# Designing a minibinder for a Bradyrhizobium peptidase M41 domain protein

The target was a peptidase M41 domain-containing protein from an unclassified Bradyrhizobium.

Target sequence: MTNDADTIALSKALDADERAAAIHEAGHAVVAHALGADVSFVEMDLGTGNGASCSRNLGDNSKTLAVLVAGYKAELAVAAHELNLSKMLAAHAVRPKRDYQQMQELLLRLPELERLAVLVEGFTLADEKLKANADVVNRIADALFARRFEDKARIEGARWMCCSQPFIAAGEFGPADVAMLR

Starting binder sequence: MSSSSSRFLAFLGFFLMFFVEIVEKKGLDREEIKEPLRKLLPYVSDEQIEEMADYVMKTIEERRKKKR

All structures and binding outcomes here were predicted by computer, and none was measured.

## 1. F11L

The change F11L, in the binder's first helix, was predicted to impair binding severely. F11 had packed against target V69, Y72, Y100, M103 and F123, a pocket of aromatic and aliphatic side chains. Leucine kept Y72 and Y100 and made a backbone hydrogen bond to the latter, but did not reach the others. Binder R7 also lost its contact with target Y72. The pocket appeared to need the size and flat face of a ring as well as hydrophobicity. The starting design remained the template.

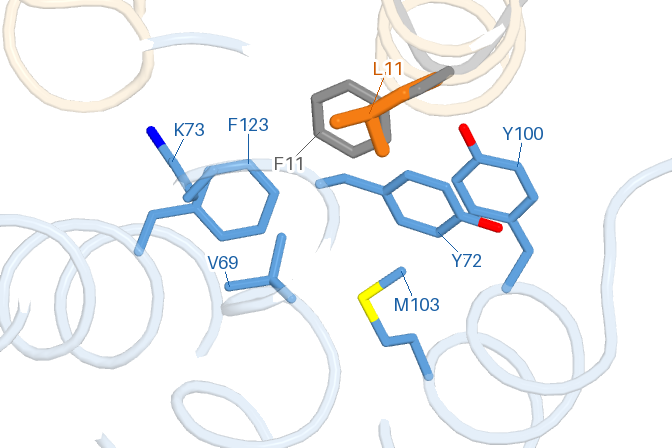
F11L beside target V69, Y72, Y100, M103 and F123, with the old side chain in gray, the new one in orange and target residues in blue. These views use one predicted model apiece and draw its polar contacts as dashes; the text follows the consensus of the predictions, so the two can differ.

## 2. F15H

With F15H, one helical turn further along, predicted binding was much weaker. F15 had rested on target L119 and F123, and with histidine the model could not place the binder reliably. Histidine is also a ring, but a smaller one whose nitrogens seek hydrogen bonds, which probably suited this nonpolar patch poorly. The template was kept.

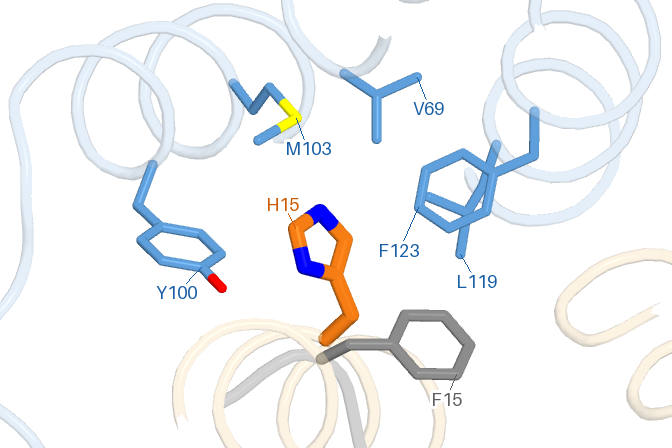
F15H with target V69, Y100, M103, L119 and F123.

## 3. S4K

S4K, in the binder's N-terminal loop, left predicted binding essentially unchanged. Serine had only grazed target D17, A20 and E75. Lysine lay against target A16 without forming a salt bridge to either acid, while binder S3 lost its hydrogen bond to target D17. A nearby negative charge was evidently not enough to make lysine useful, and the change was not adopted.

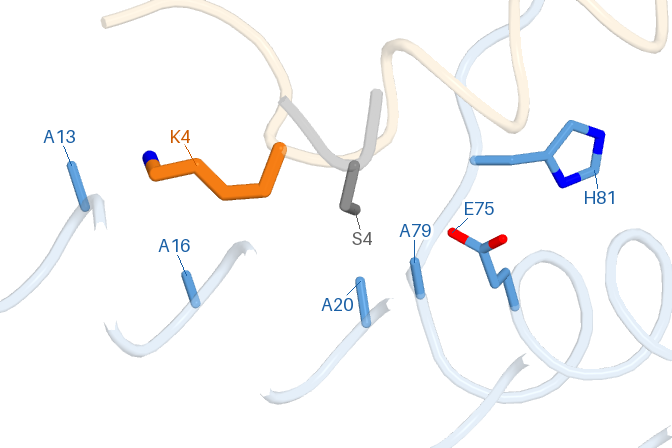
S4K near target A16, A20 and E75.

## 4. S4P

A different change at the same position, S4P, was predicted to improve binding. Where serine had made only glancing contacts, proline packed against target E82. Binder S5 gained a hydrogen bond to target E75, and binder F8 met target Y72, although the S3 hydrogen bond to target D17 and the R7 contact with target Y72 were lost. Proline restricts the backbone, so it may have settled the loop leading into helix 1 in a way that flexible lysine could not. This design became the template.

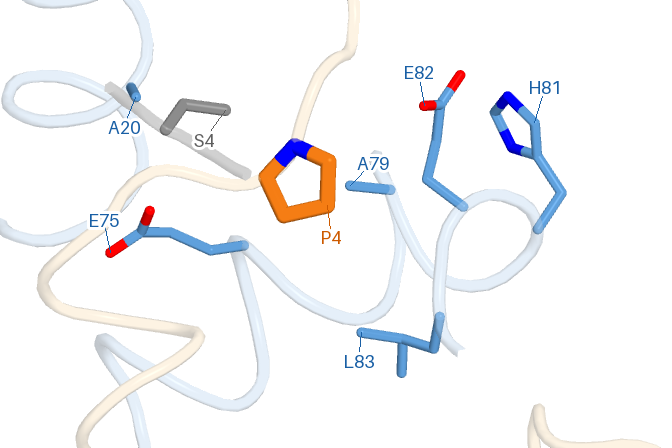
S4P near target E75, H81, E82 and L83.

## 5. L12F and L40E

The design combining L12F in helix 1 with L40E in helix 2 scored far below the template. L12 had contacted target L83 and M88. L40 had sat on target L119, V120 and F123, with a backbone hydrogen bond to K73. No dependable bound arrangement emerged after the changes. Glutamate would be costly to bury on that hydrophobic surface, and phenylalanine might have crowded position 12, but this design could not separate the two effects. Both were discarded.

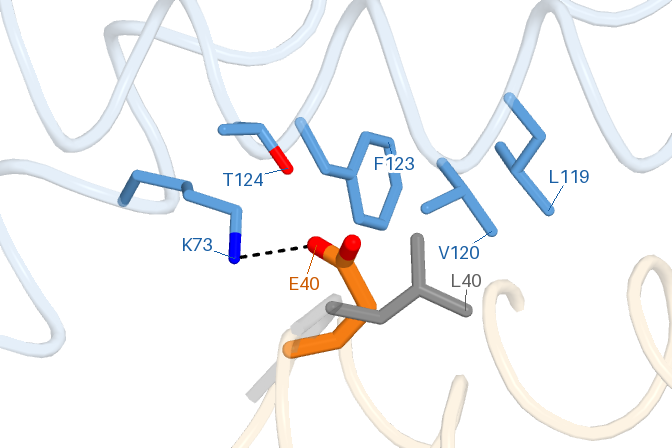
L40E with target K73, L119, V120 and F123.

## 6. S3I and F19M

Together, S3I in the N-terminal loop and F19M in helix 1 were expected to reduce affinity. S3 had brushed target E82, whereas isoleucine found no lasting partner. Methionine kept the contact that F19 had made with target L116, but binder F18 lost target Q104 and binder I22 lost target R115. Removing the ring may have loosened this end of the helix, though S3I could also have contributed. The template stayed as it was.

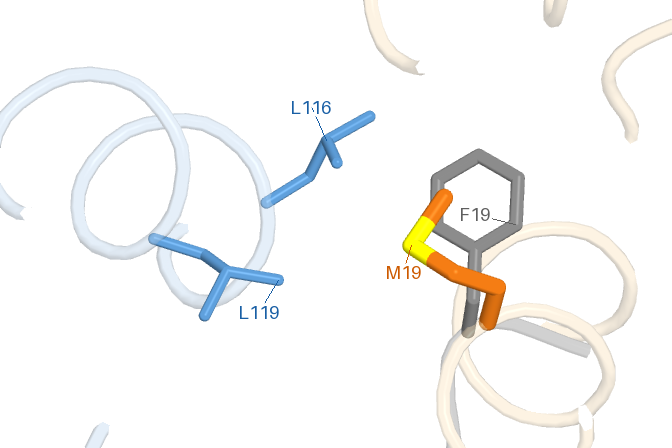
F19M beside target L116 and L119.

## 7. Y43E

Predicted binding was stronger with Y43E, in the loop after binder helix 2. Tyrosine had packed on target L76 and A77. Glutamate retained L76 and formed a salt bridge with target K73, despite lying near the like charge of target D127. Elsewhere, binder L9 gained a contact with target K87 and binder F8 lost one with target L83. The charge pair was the likeliest source of the gain, since an acid at the interface edge can meet a lysine while staying partly in water. Y43E was carried forward.

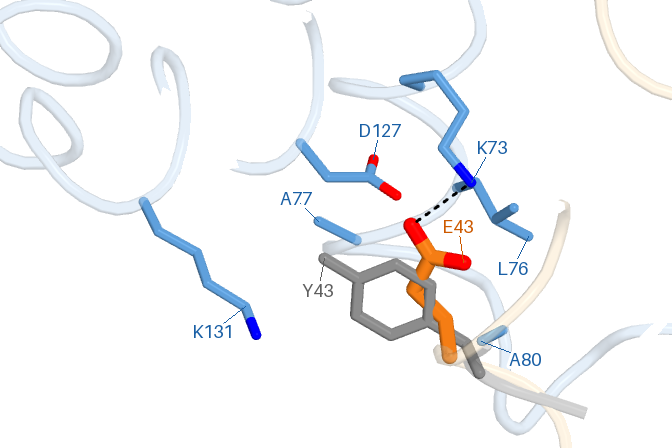
Y43E with target K73, L76, A77 and D127.

## 8. L40Q

On its own, L40Q was predicted to impair binding heavily. Leucine had covered target L119, V120 and F123, and with glutamine the predicted complex became unreliable. Because glutamine is neutral, polarity alone seemed enough to spoil this contact, which also fitted the result for the design containing L40E. The template retained its leucine.

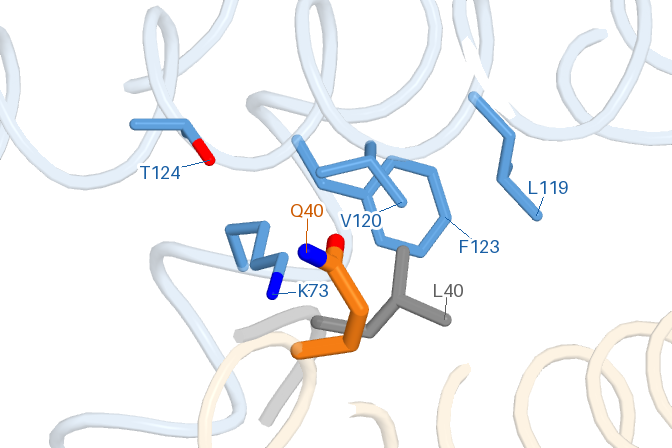
L40Q with target K73, L119, V120 and F123.

## 9. S2G, F8W, L40Q and E51L

A design carrying S2G, F8W, L40Q and E51L scored far below the template. In the N-terminal loop, S2 had lightly touched target A16 and E82, as E51 in helix 3 had touched target L85. F8 had packed on target E75 and L76, and L40 on its hydrophobic patch. Again the binder had no trustworthy position on the target. L40Q had produced the same outcome alone, so little could be learned about the other changes beyond their failure to compensate. None was kept.

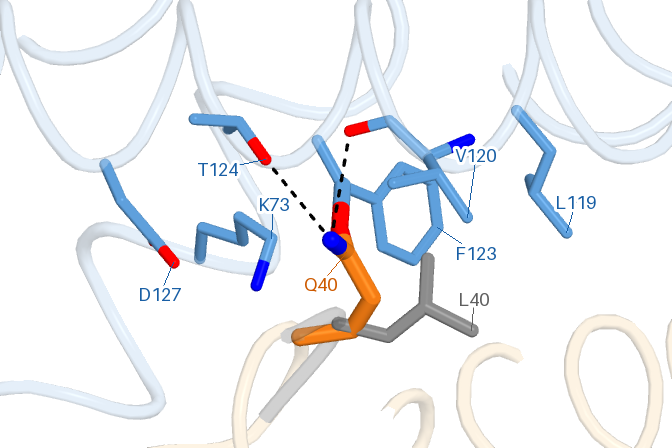
L40Q near target L119, V120, F123 and D127.

## 10. A10R

A10R, in helix 1, reduced predicted binding. Alanine had contacted target V94, and arginine added H92, but its charged tip formed no hydrogen bond or salt bridge with the target. An unpaired charge may have cost more than the added packing returned, though the contacts gave no clear explanation. The template was left alone.

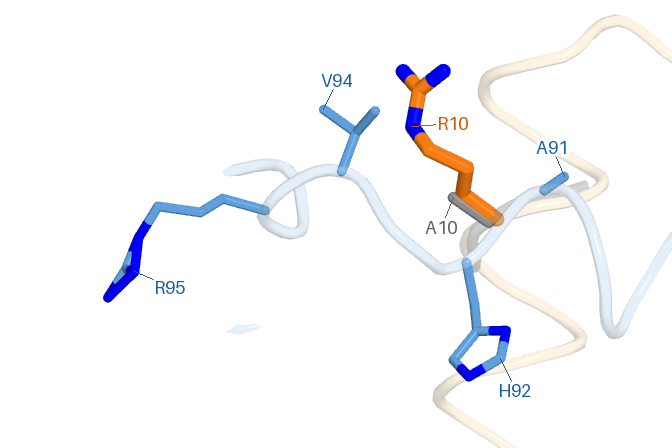
A10R beside target A91, H92, V94 and R95.

## 11. S3G, S5D, R7S and E21N

The combination of S3G, S5D, R7S and E21N was predicted to impair binding. Binder R7, early in helix 1, had formed a salt bridge with target E75 and packed on A21 and K97. Serine offered only a hydrogen bond to E75. In the preceding loop, S5D removed another hydrogen bond to that glutamate, S3G gave up a faint touch on target E82, and P4 lost target A79 and E82. Binder position 21 had no stable target contact before or after.

Removing a positive charge and adding a negative one near target E75 plausibly explained the decline, but no change was isolated. All were set aside.

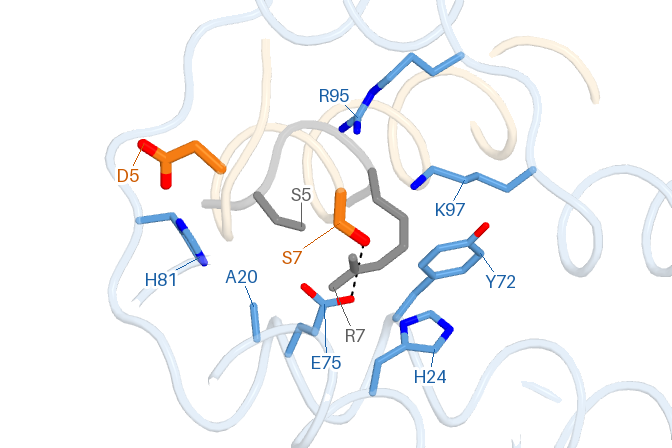
R7S and S5D near target A20, Y72, E75 and K97.

## 12. F14H and P36N

F14H in helix 1 and P36N in helix 2 were together expected to enhance affinity. Histidine preserved the packing of F14 on target H92, P96 and Y100 and its backbone hydrogen bond to Y100, and added hydrogen bonds to the backbone of H92 and V94. Asparagine at 36 contacted target L116, as proline had. Binder L9, F11 and F19 lost contacts with target K87, M103 and L116, respectively.

Unlike position 15, position 14 faced a stretch of target backbone with polar groups available, which probably suited a hydrogen-bonding ring. Replacing a helical proline might also have helped, so the credit could not be divided. Both changes entered the template.

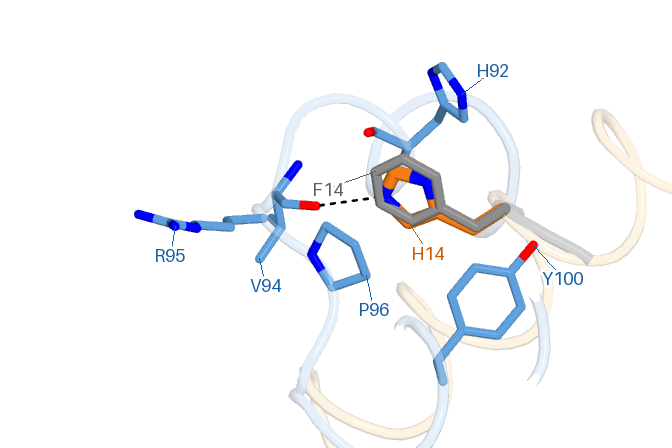
F14H with target H92, V94, P96 and Y100.

## 13. F8L, L9Q, A10R and I33V

Predicted binding improved with F8L, L9Q and A10R in helix 1, joined by I33V in helix 2. L8 kept the contacts of F8 with target Y72, E75 and L76, and exchanged L83 for H81. Q9 packed on target K87 and M88, where leucine had only skimmed M88 and A91. R10 lay on target A91 and V94 and hydrogen-bonded to the backbone of R95, although it was near positively charged K97. Neither residue at binder position 33 made a steady target contact.

The N-terminus also engaged, with binder M1 on target A80 and E82 and a backbone hydrogen bond between binder S2 and target A80. Binder Q48 lost its hydrogen bond to target L83.

A10R alone had lowered predicted binding on an earlier template. Here it had a hydrogen-bond partner, so its value may have depended on its neighbors, or the other changes may have outweighed its cost. The whole set was adopted.

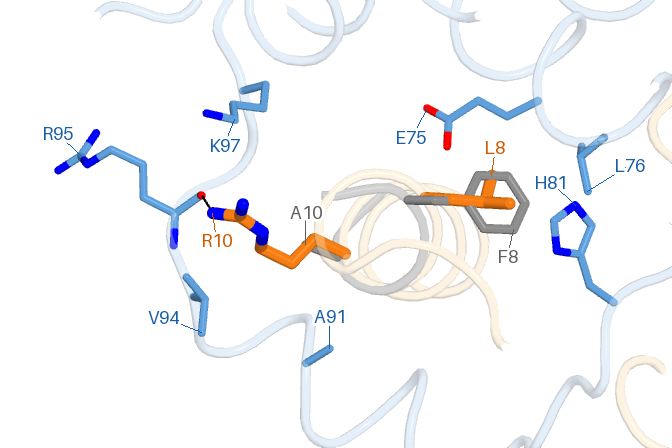
F8L and A10R with target E75, L76, H81, A91, V94 and R95.

## 14. Q9N

Shortening the side chain with Q9N made no appreciable difference to predicted binding. Asparagine only just reached target K87, M88 and A91, whereas glutamine had packed on the first two. Binder M1 and S2 lost their hold on target A80, while binder P4 gained target A79 and E82 and binder Q48 recovered its hydrogen bond to target L83. Either these shifts balanced or the lost contacts contributed little. The template kept Q9.

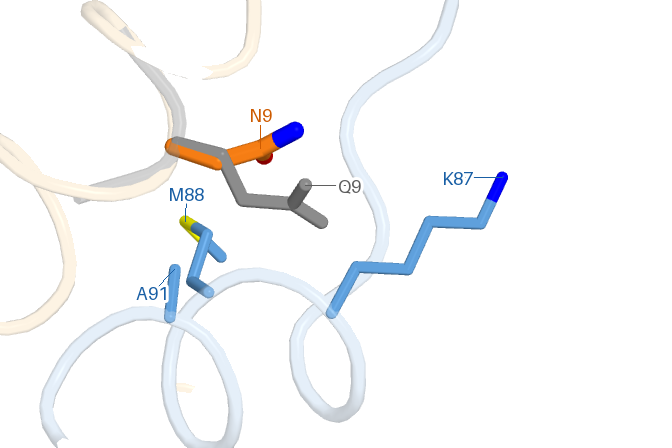
Q9N beside target K87, M88 and A91.

## 15. R10Y and L41A

With R10Y in helix 1 and L41A just after helix 2, predicted binding was weaker. Tyrosine spread across target V94, R95, P96 and K97 but lacked the arginine's hydrogen bond to the R95 backbone. L41 had grazed target K73 and L76, and alanine grazed only K73. Binder M1 and S2 lost contacts around target A80, while binder P4, F11 and Q48 gained others. The missing hydrogen bond or poorer support for the loop at position 41 could have been responsible. Neither change was retained.

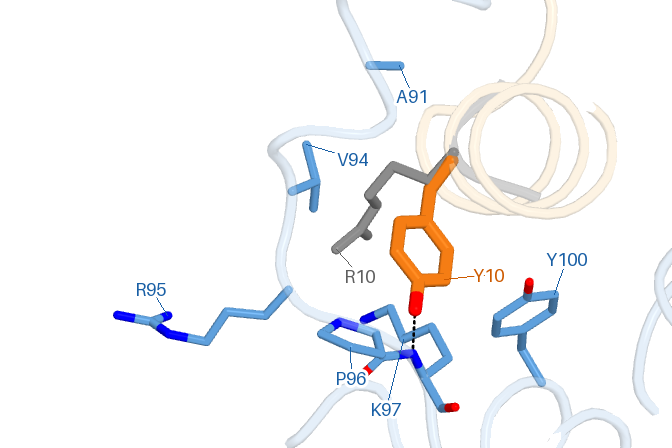
R10Y with target V94, R95, P96 and K97.

## 16. F18L and K26A

F18L and K26A, both in helix 1, left predicted binding about level with the template. F18 had contacted target Q104, L107 and L108, and leucine kept only Q104. Alanine gave up the contact of K26 with target L116. Binder I22 gained target R115 and binder Q48 hydrogen-bonded to target L83, while binder R7 lost target Y72. The contrast with F11L suggested that this end of the helix depended much less on a large ring. The template was not replaced.

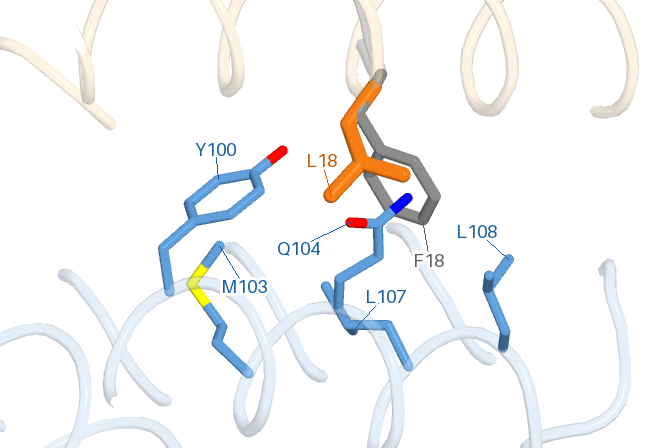
F18L with target Q104, L107 and L108.

## What the predictions favored

The best design was design 13, which carried S4P, F8L, L9Q, A10R, F14H, I33V, P36N and Y43E. Its predicted binding was far stronger than that of the starting binder, and its interface was modelled with confidence.

Final binder sequence: MSSPSSRLQRFLGHFLMFFVEIVEKKGLDREEVKENLRKLLPEVSDEQIEEMADYVMKTIEERRKKKR

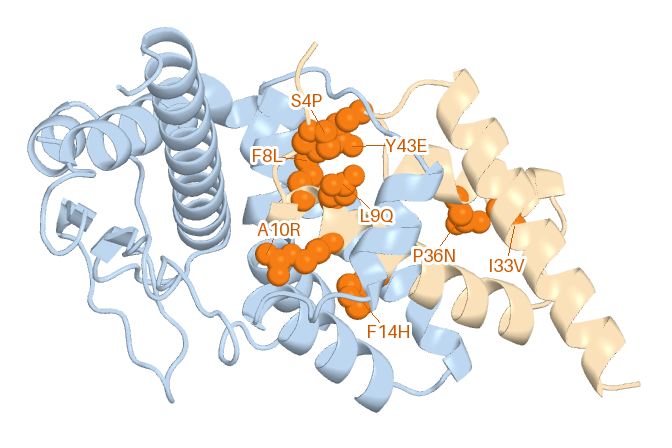
The final complex, with the target in pale blue, the binder in pale orange and side chains that differ from the start as orange spheres.

The predictions favored a hydrophobic center built from binder F11, F15 and L40, all of which contacted target F123. Position 11 preferred phenylalanine to leucine in the pocket lined by target V69, Y72 and Y100. Position 15 preferred a nonpolar ring, and position 40 a hydrophobic side chain against target L119 and V120.

Around that center, they favored polar groups with specific partners. An acid at binder position 43 paired with target K73, and proline at 4 suited the entry to helix 1. On less direct evidence from combined changes, they also favored binder R7 and S5 facing target E75, and histidine at 14 bonding to the backbone of target H92 and V94. Arginine at 10 appeared in an improved design only when it reached the backbone of target R95. Binder positions 9, 18 and 26 tolerated smaller side chains.

The changes to avoid, by these predictions, were shrinking binder F11, placing polar side chains at 15 or 40 and, more tentatively, stripping away the partners of target E75.